# Fitting a nanobody to a helical face of a UPF0342 protein

A glutamate stands out from one of the target's helices, with hydrogen-bonding groups from the starting nanobody gathered around it. The target is UPF0342 protein HMPREF9707_00361 from Falseniella ignava, or possibly one domain of it.

Target sequence: MSDTNIYDTANQLEREIRESSQYNALKEAFERIQANETSKKLFEEFSELNVKLQSQQVSGQEMEEADLEKIQALTEQVGLDELISDLILKEQQMSYLINDLNRVITQPLSDLYHK

Starting nanobody: QVQLQESGGGLVQAGGSLRLSCAASERLSNLYAVGWFRQGPGKEREFAAAISLSGGSTYYADSVKGRFTISRDNDKNTVYLQMNSLKPDDTAVYYCAAAERGLFFTDLFRLKYDYWGQGTQVTVSS

Here is the predicted structure of the unmutated complex.
Amino acid sequence: MSDTNIYDTANQLEREIRESSQYNALKEAFERIQANETSKKLFEEFSELNVKLQSQQVSGQEMEEADLEKIQALTEQVGLDELISDLILKEQQMSYLINDLNRVITQPLSDLYHK
Amino acid sequence: QVQLQESGGGLVQAGGSLRLSCAASERLSNLYAVGWFRQGPGKEREFAAAISLSGGSTYYADSVKGRFTISRDNDKNTVYLQMNSLKPDDTAVYYCAAAERGLFFTDLFRLKYDYWGQGTQVTVSS
Repeated sequence: MSDTNIYDTANQLEREIRESSQYNALKEAFERIQANETSKKLFEEFSELNVKLQSQQVSGQEMEEADLEKIQALTEQVGLDELISDLILKEQQMSYLINDLNRVITQPLSDLYHK
Repeated sequence: QVQLQESGGGLVQAGGSLRLSCAASERLSNLYAVGWFRQGPGKEREFAAAISLSGGSTYYADSVKGRFTISRDNDKNTVYLQMNSLKPDDTAVYYCAAAERGLFFTDLFRLKYDYWGQGTQVTVSS
């Protein structure tokens, strides 16, 4: 029986991610949105309208014209909001970290199927 | 990987009520939304109701609005569909489906119902 448990190693990685500069920058960006009522409301409205529209789209249900105009306007407002734009940039940096970790984790499968 | 199991279907007289349950294999906090969809005999699958698990908002198709209520129990990892004033036209296989919470806010641009239950039959007799 191995003294090293793959899940113990995964839990250690999770702790190190929480300490990473990428995670903490993302966390701070999110907290700034939650503390700003304008950005928070925009973030929530955009998120909620997307749930409605995606649910309708699954069944091929036609979307209301007012909702299509609203999601277009909210998307533009999201792109102009400084706090939400900062969040998106921090998400990109976090995404790079996750992708790099995934490449390490999946290297054995890549090795098996690709020389 | 999210597994969903519907229950609570059956045969009911017009005007009656049923409550469907959708038990999830993960915490509801890991899901972005849960929806109920239905497919009647010879018909396309259609949206019935959805609940946003991030904001708690509920959405209903016009055909069920005022008669159906979607709700959740976070402790049981379960979403419910209370169906009242049932009509023969409500006869369908009812599916629950889930959209998994993405890692990032930008995943909302690609939000999809990727996980589906097996369905539960609801039959409303006249």

Numbering is sequential along each chain. The nanobody's CDR2 loop meets that glutamate, Glu48, while CDR3 lies against a largely hydrophobic patch. All structures and outcomes here are computed predictions of the interface, not measurements. Each variant is compared with the baseline, the best design so far.

## 1. What does glutamine in place of the binder's Leu108 do?

Result: The edit is predicted to weaken binding. In CDR3, leucine packs against the target's Phe46 and Ser47, whereas glutamine finds no lasting partner. A polar amide probably suits this partly hydrophobic spot less well. Leucine stays.

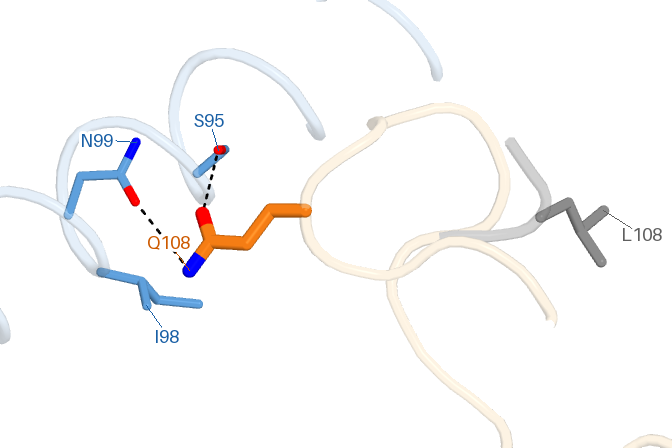
Glutamine (orange) in place of Leu108 (gray), with the old binder laid onto the new pose and target Ser95, Ile98 and Asn99 in blue. The close-ups each come from a single predicted structure, whose polar contacts are dashed; the text goes by what most predictions agree on, which may be fewer bonds.

## 2. How does serine in place of the binder's Thr106 fare?

Result: Predicted binding is improved, and this variant becomes the baseline. Serine gives up threonine's packing on target Ile88 but keeps the backbone hydrogen bond to target Glu91 and adds a side-chain bond to it. Losing the methyl group may free the hydroxyl to face the carboxylate.

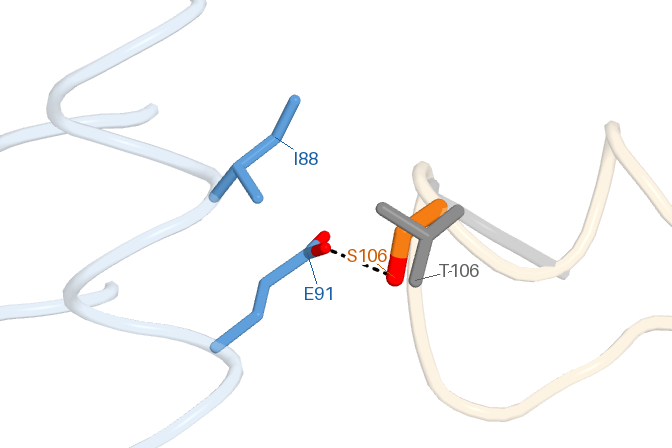
Serine in place of Thr106, with target Ile88 and Glu91.

## 3. What about glutamine in place of Leu108 on this baseline?

Result: It is expected to hurt, so leucine is kept. Glutamine now hydrogen-bonds to target Ser47, but this apparently does not repay the lost packing on target Phe46.

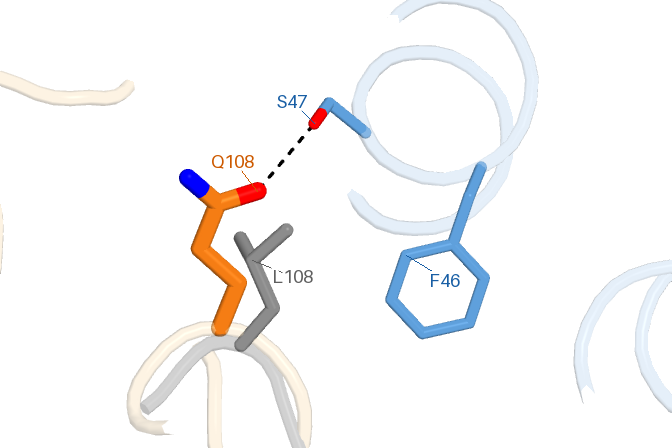
Glutamine in place of Leu108, with target Phe46 and Ser47.

## 4. What follows from tryptophan in place of the binder's Tyr59?

Result: The variant is expected to be a weaker binder and is set aside. Both rings pack on target Val51 and Lys52, but only tyrosine hydrogen-bonds to the side chain and backbone of target Glu48. Its hydroxyl likely matters at this CDR2 position.

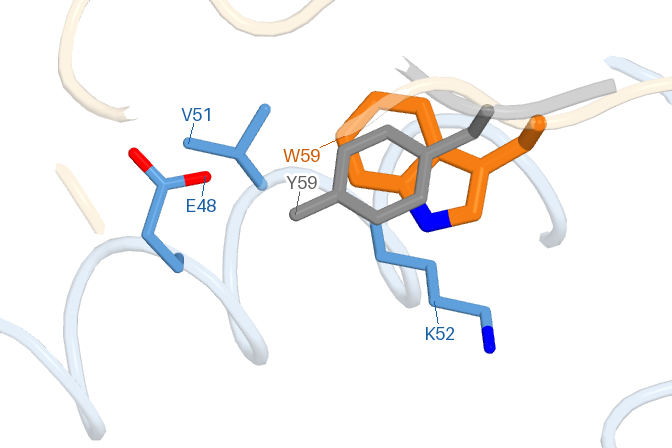
Tryptophan in place of Tyr59, with target Glu48, Val51 and Lys52.

## 5. How does tyrosine in place of the binder's Ser52 perform?

Result: Predicted binding is sharply reduced, and serine stays. The ring packs on target Ser47, Glu48 and Val51, but serine's hydrogen bond to Glu48 disappears, as do bonds from binder Ser54, Gly55 and Tyr59. The extra bulk seems to push CDR2 out of alignment.

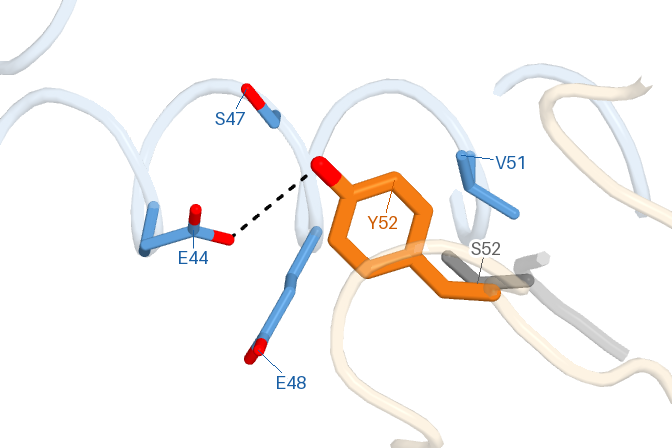
Tyrosine in place of Ser52, with target Glu44, Ser47, Glu48 and Val51.

## 6. And histidine in place of Ser52?

Result: This edit is predicted to weaken binding greatly and is dropped. Histidine rests on target Ser47 and Val51, and the same bonds to target Glu48 are lost. Even a smaller polar ring appears too large here.

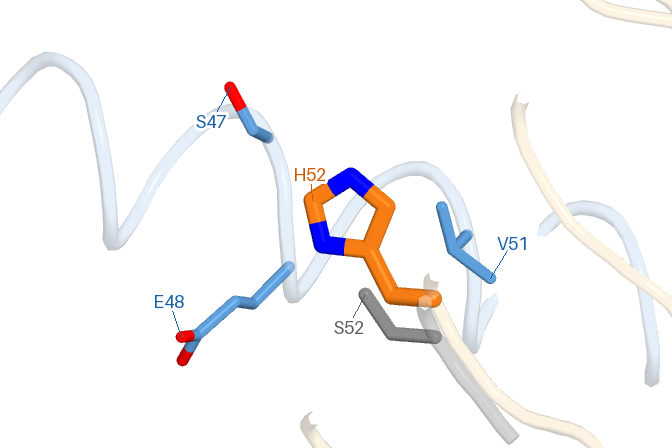
Histidine in place of Ser52, with target Ser47, Glu48 and Val51.

## 7. What does histidine in place of the binder's Tyr113 do?

Result: It is expected to hurt badly, so tyrosine remains. This CDR3 tyrosine lies across target Gln54, Ser55 and Val58 and hydrogen-bonds to that serine. Histidine may lack the reach, but the variant has no reliable modelled pose to confirm this.

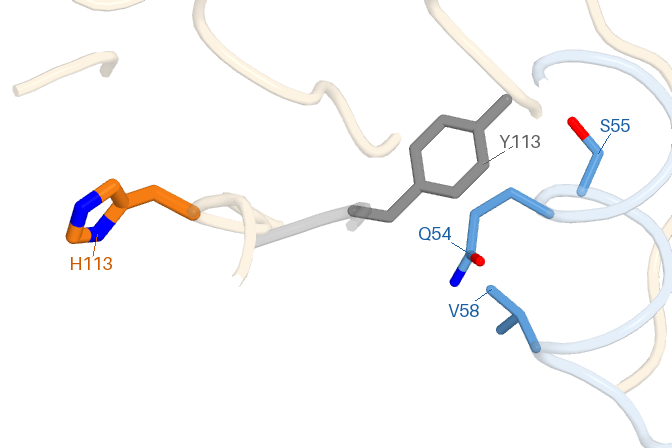
Histidine in place of Tyr113, laid onto the earlier pose beside target Gln54, Ser55 and Val58.

## 8. How does lysine in place of Tyr59 fare?

Result: The variant is expected to be a far weaker binder and is discarded. It cannot be placed on the target with confidence. Although lysine could in principle pair with target Glu48, it lacks both tyrosine's hydroxyl and the ring that covers target Val51 and Lys52.

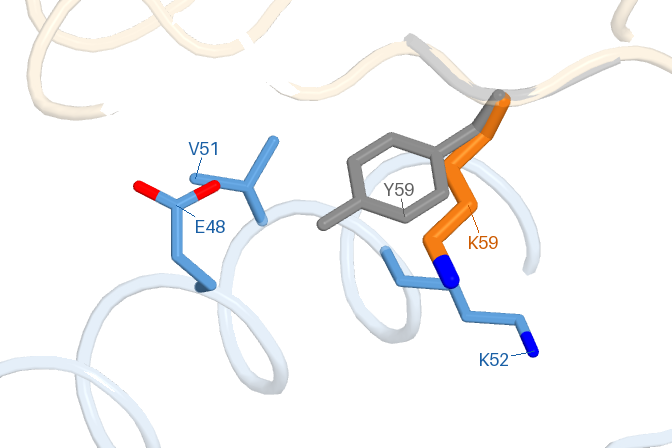
Lysine in place of Tyr59, laid onto the earlier pose beside target Glu48, Val51 and Lys52.

## 9. What happens with glycine in place of the binder's Ser106?

Result: Predicted binding is greatly reduced, and serine is retained. The variant's pose is uncertain. Glycine cannot make the side-chain bond to target Glu91, but threonine managed without it, so added loop flexibility may also be responsible.

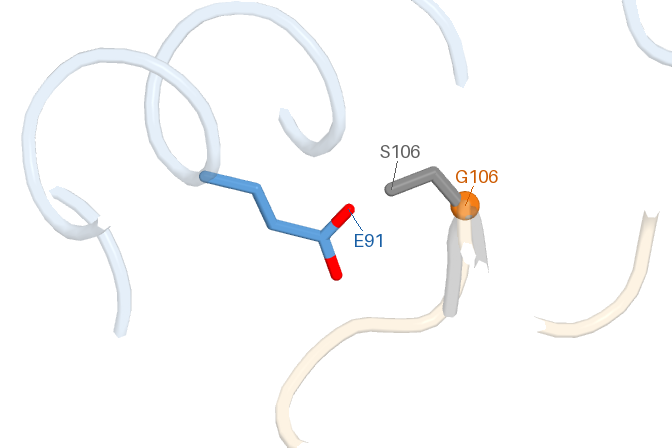
Glycine in place of Ser106, with target Glu91.

## 10. How does leucine in place of the binder's Phe105 perform?

Result: The edit is predicted to strengthen binding and joins the baseline. Leucine keeps the packing on target Phe43 and Leu87 and the backbone bond to Glu91, trading Phe46, Ile84 and Ile88 for Phe30. Nearby, the backbone of binder Leu108 gains a hydrogen bond to target Asn50. A smaller hydrophobic side chain may let CDR3 settle more snugly.

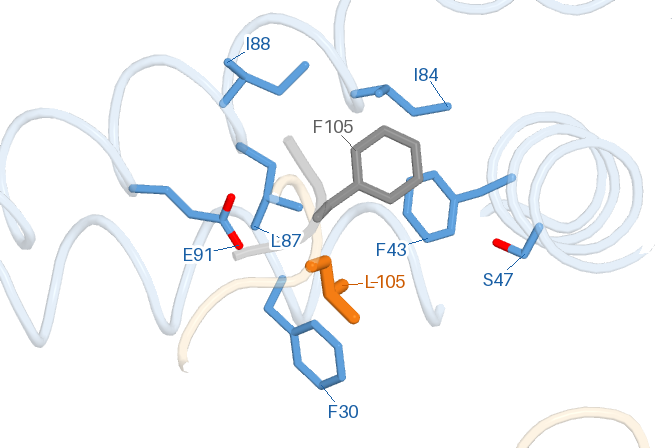
Leucine in place of Phe105, with target Phe30, Phe43, Leu87 and Glu91.

## 11. What about lysine in place of Ser52?

Result: It is expected to hurt severely and is not kept. Lysine lies against target Ser47 and Val51, losing serine's bond to target Glu48 without forming a salt bridge. As with the rings, poor fit is the likely cause.

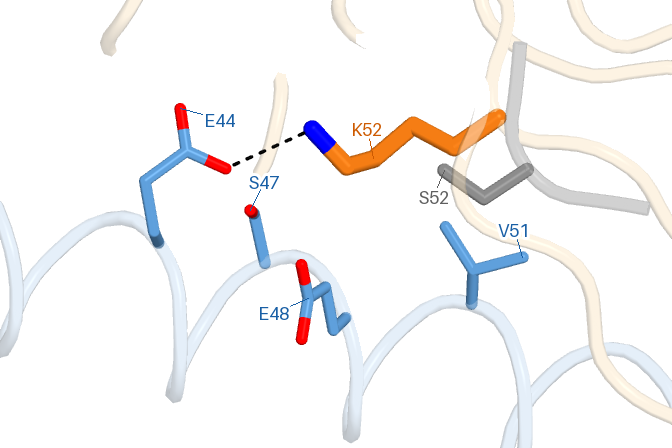
Lysine in place of Ser52, with target Ser47, Glu48 and Val51.

## 12. What does tryptophan in place of the binder's Phe109 do?

Result: Predicted binding is much reduced, so phenylalanine stays. Tryptophan keeps the packing on target Phe46, Val78 and Ile88, adds Phe43 and hydrogen-bonds to Ser47. Binder Leu108 loses its backbone bond to target Asn50, which may signal crowding, but the contacts do not explain so large a drop.

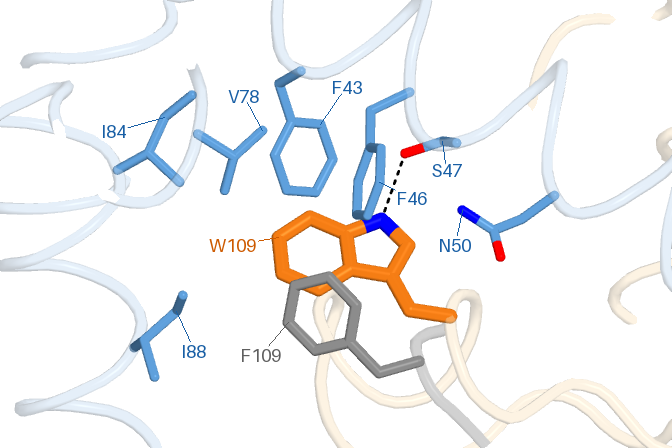
Tryptophan in place of Phe109, with target Phe43, Phe46, Ser47, Asn50, Val78 and Ile88.

## 13. What follows from phenylalanine in place of the binder's Tyr32, lysine in place of Leu103, alanine in place of Leu105 and asparagine in place of Tyr113?

Result: Together they are predicted to weaken binding greatly, and none is kept. No dependable pose emerges. The edits remove the CDR1 hydroxyl that bonds to target Ser47, put a charge where leucine grazes target Ile98, shrink the side chain among target Phe30, Phe43 and Leu87, and take the ring off target Val58. Their individual effects cannot be separated.

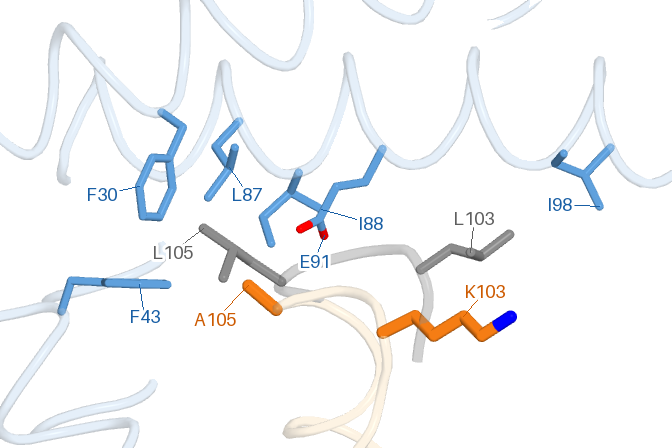
Alanine in place of Leu105 and lysine in place of Leu103, with target Phe30, Phe43, Leu87 and Ile98.

## 14. What follows from tyrosine in place of the binder's Gly55, tyrosine in place of Ser57, glutamine in place of Leu108 and proline in place of Leu111?

Result: This variant is expected to be a stronger binder and becomes the baseline. Both tyrosines trade hydrogen bonds to target Glu48 for packing on it and on Glu44, and binder Tyr57 also bonds to Glu44. Proline extends leucine's contact with target Gln54 to Asn50 and Val51. Glutamine exchanges hydrophobic packing for a bond to target Ser47. Broader coverage of the helix may explain the gain, but no single edit can be credited, and the glutamine was unfavorable alone on earlier baselines.

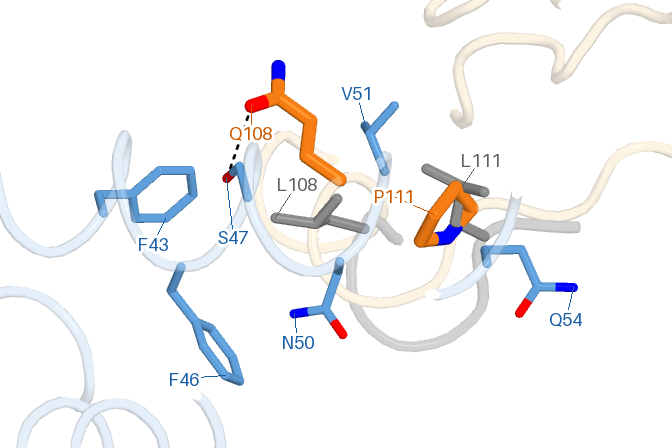
Glutamine in place of Leu108 and proline in place of Leu111, with target Phe46, Ser47, Asn50, Val51 and Gln54.

## 15. How does arginine in place of the binder's Tyr55 fare?

Result: Predicted binding is essentially unchanged, and tyrosine stays. Arginine also packs on target Glu44 and Glu48 and adds a salt bridge to Glu48. The cost of stripping water from the charges may cancel that attraction.

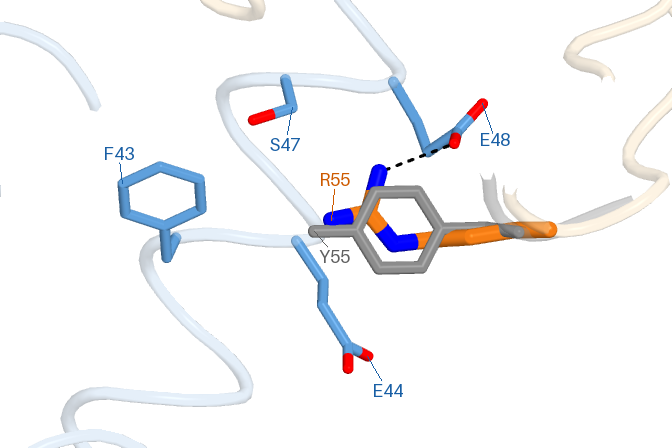
Arginine in place of Tyr55, with target Glu44 and Glu48.

## 16. And aspartate in place of Tyr55?

Result: The edit is expected to hurt greatly and is dropped. Aspartate loses contact with target Glu44 and brings a negative charge close to Glu48. Binder Ser52 and Tyr57 lose their bonds to these glutamates, suggesting that repulsion unsettles the loop.

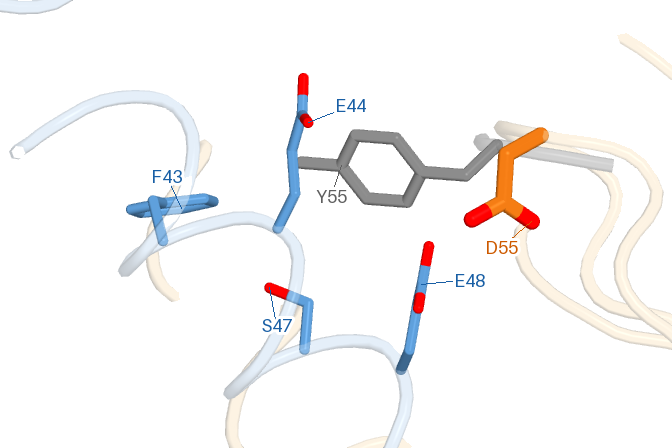
Aspartate in place of Tyr55, with target Glu44 and Glu48.

## What does this target want from a binder?

The best design is variant 14, which carries Tyr55, Tyr57, Leu105, Ser106, Gln108 and Pro111. It has a confidently modelled interface and is predicted to bind far more strongly than the starting nanobody.

Final sequence: QVQLQESGGGLVQAGGSLRLSCAASERLSNLYAVGWFRQGPGKEREFAAAISLSYGYTYYADSVKGRFTISRDNDKNTVYLQMNSLKPDDTAVYYCAAAERGLFLSDQFRPKYDYWGQGTQVTVSS

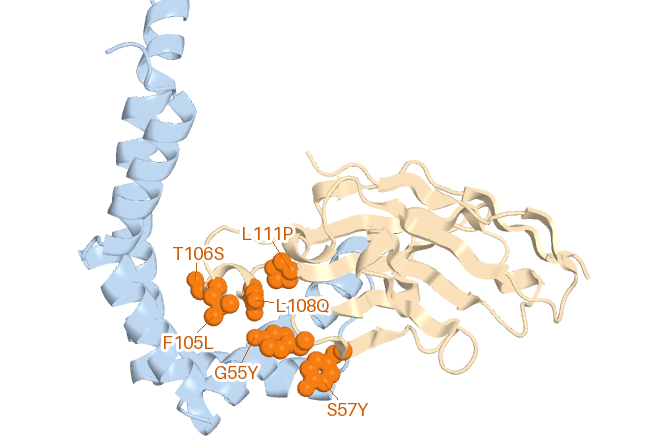
The final complex, with the target pale blue, the binder pale orange and side chains that differ from the start as orange spheres.

Around target Glu44 and Glu48, the predictions favor a small hydroxyl-bearing residue at binder position 52, tyrosine at 59, and tyrosine or arginine at 55. Binder Tyr57, Gln108 and Pro111 are supported only as part of a combination.

At the hydrophobic patch around target Phe43, Phe46 and Leu87, they favor moderate size: leucine at binder position 105 and phenylalanine at 109. Beside these, serine at 106 bonds to target Glu91, while tyrosine at 113 covers the target from Gln54 to Val58.

The predictions argue against bulk at binder position 52, negative charge at 55, glycine at 106, glutamine alone at 108, tryptophan at 109, and giving up the tyrosines at 59 and 113.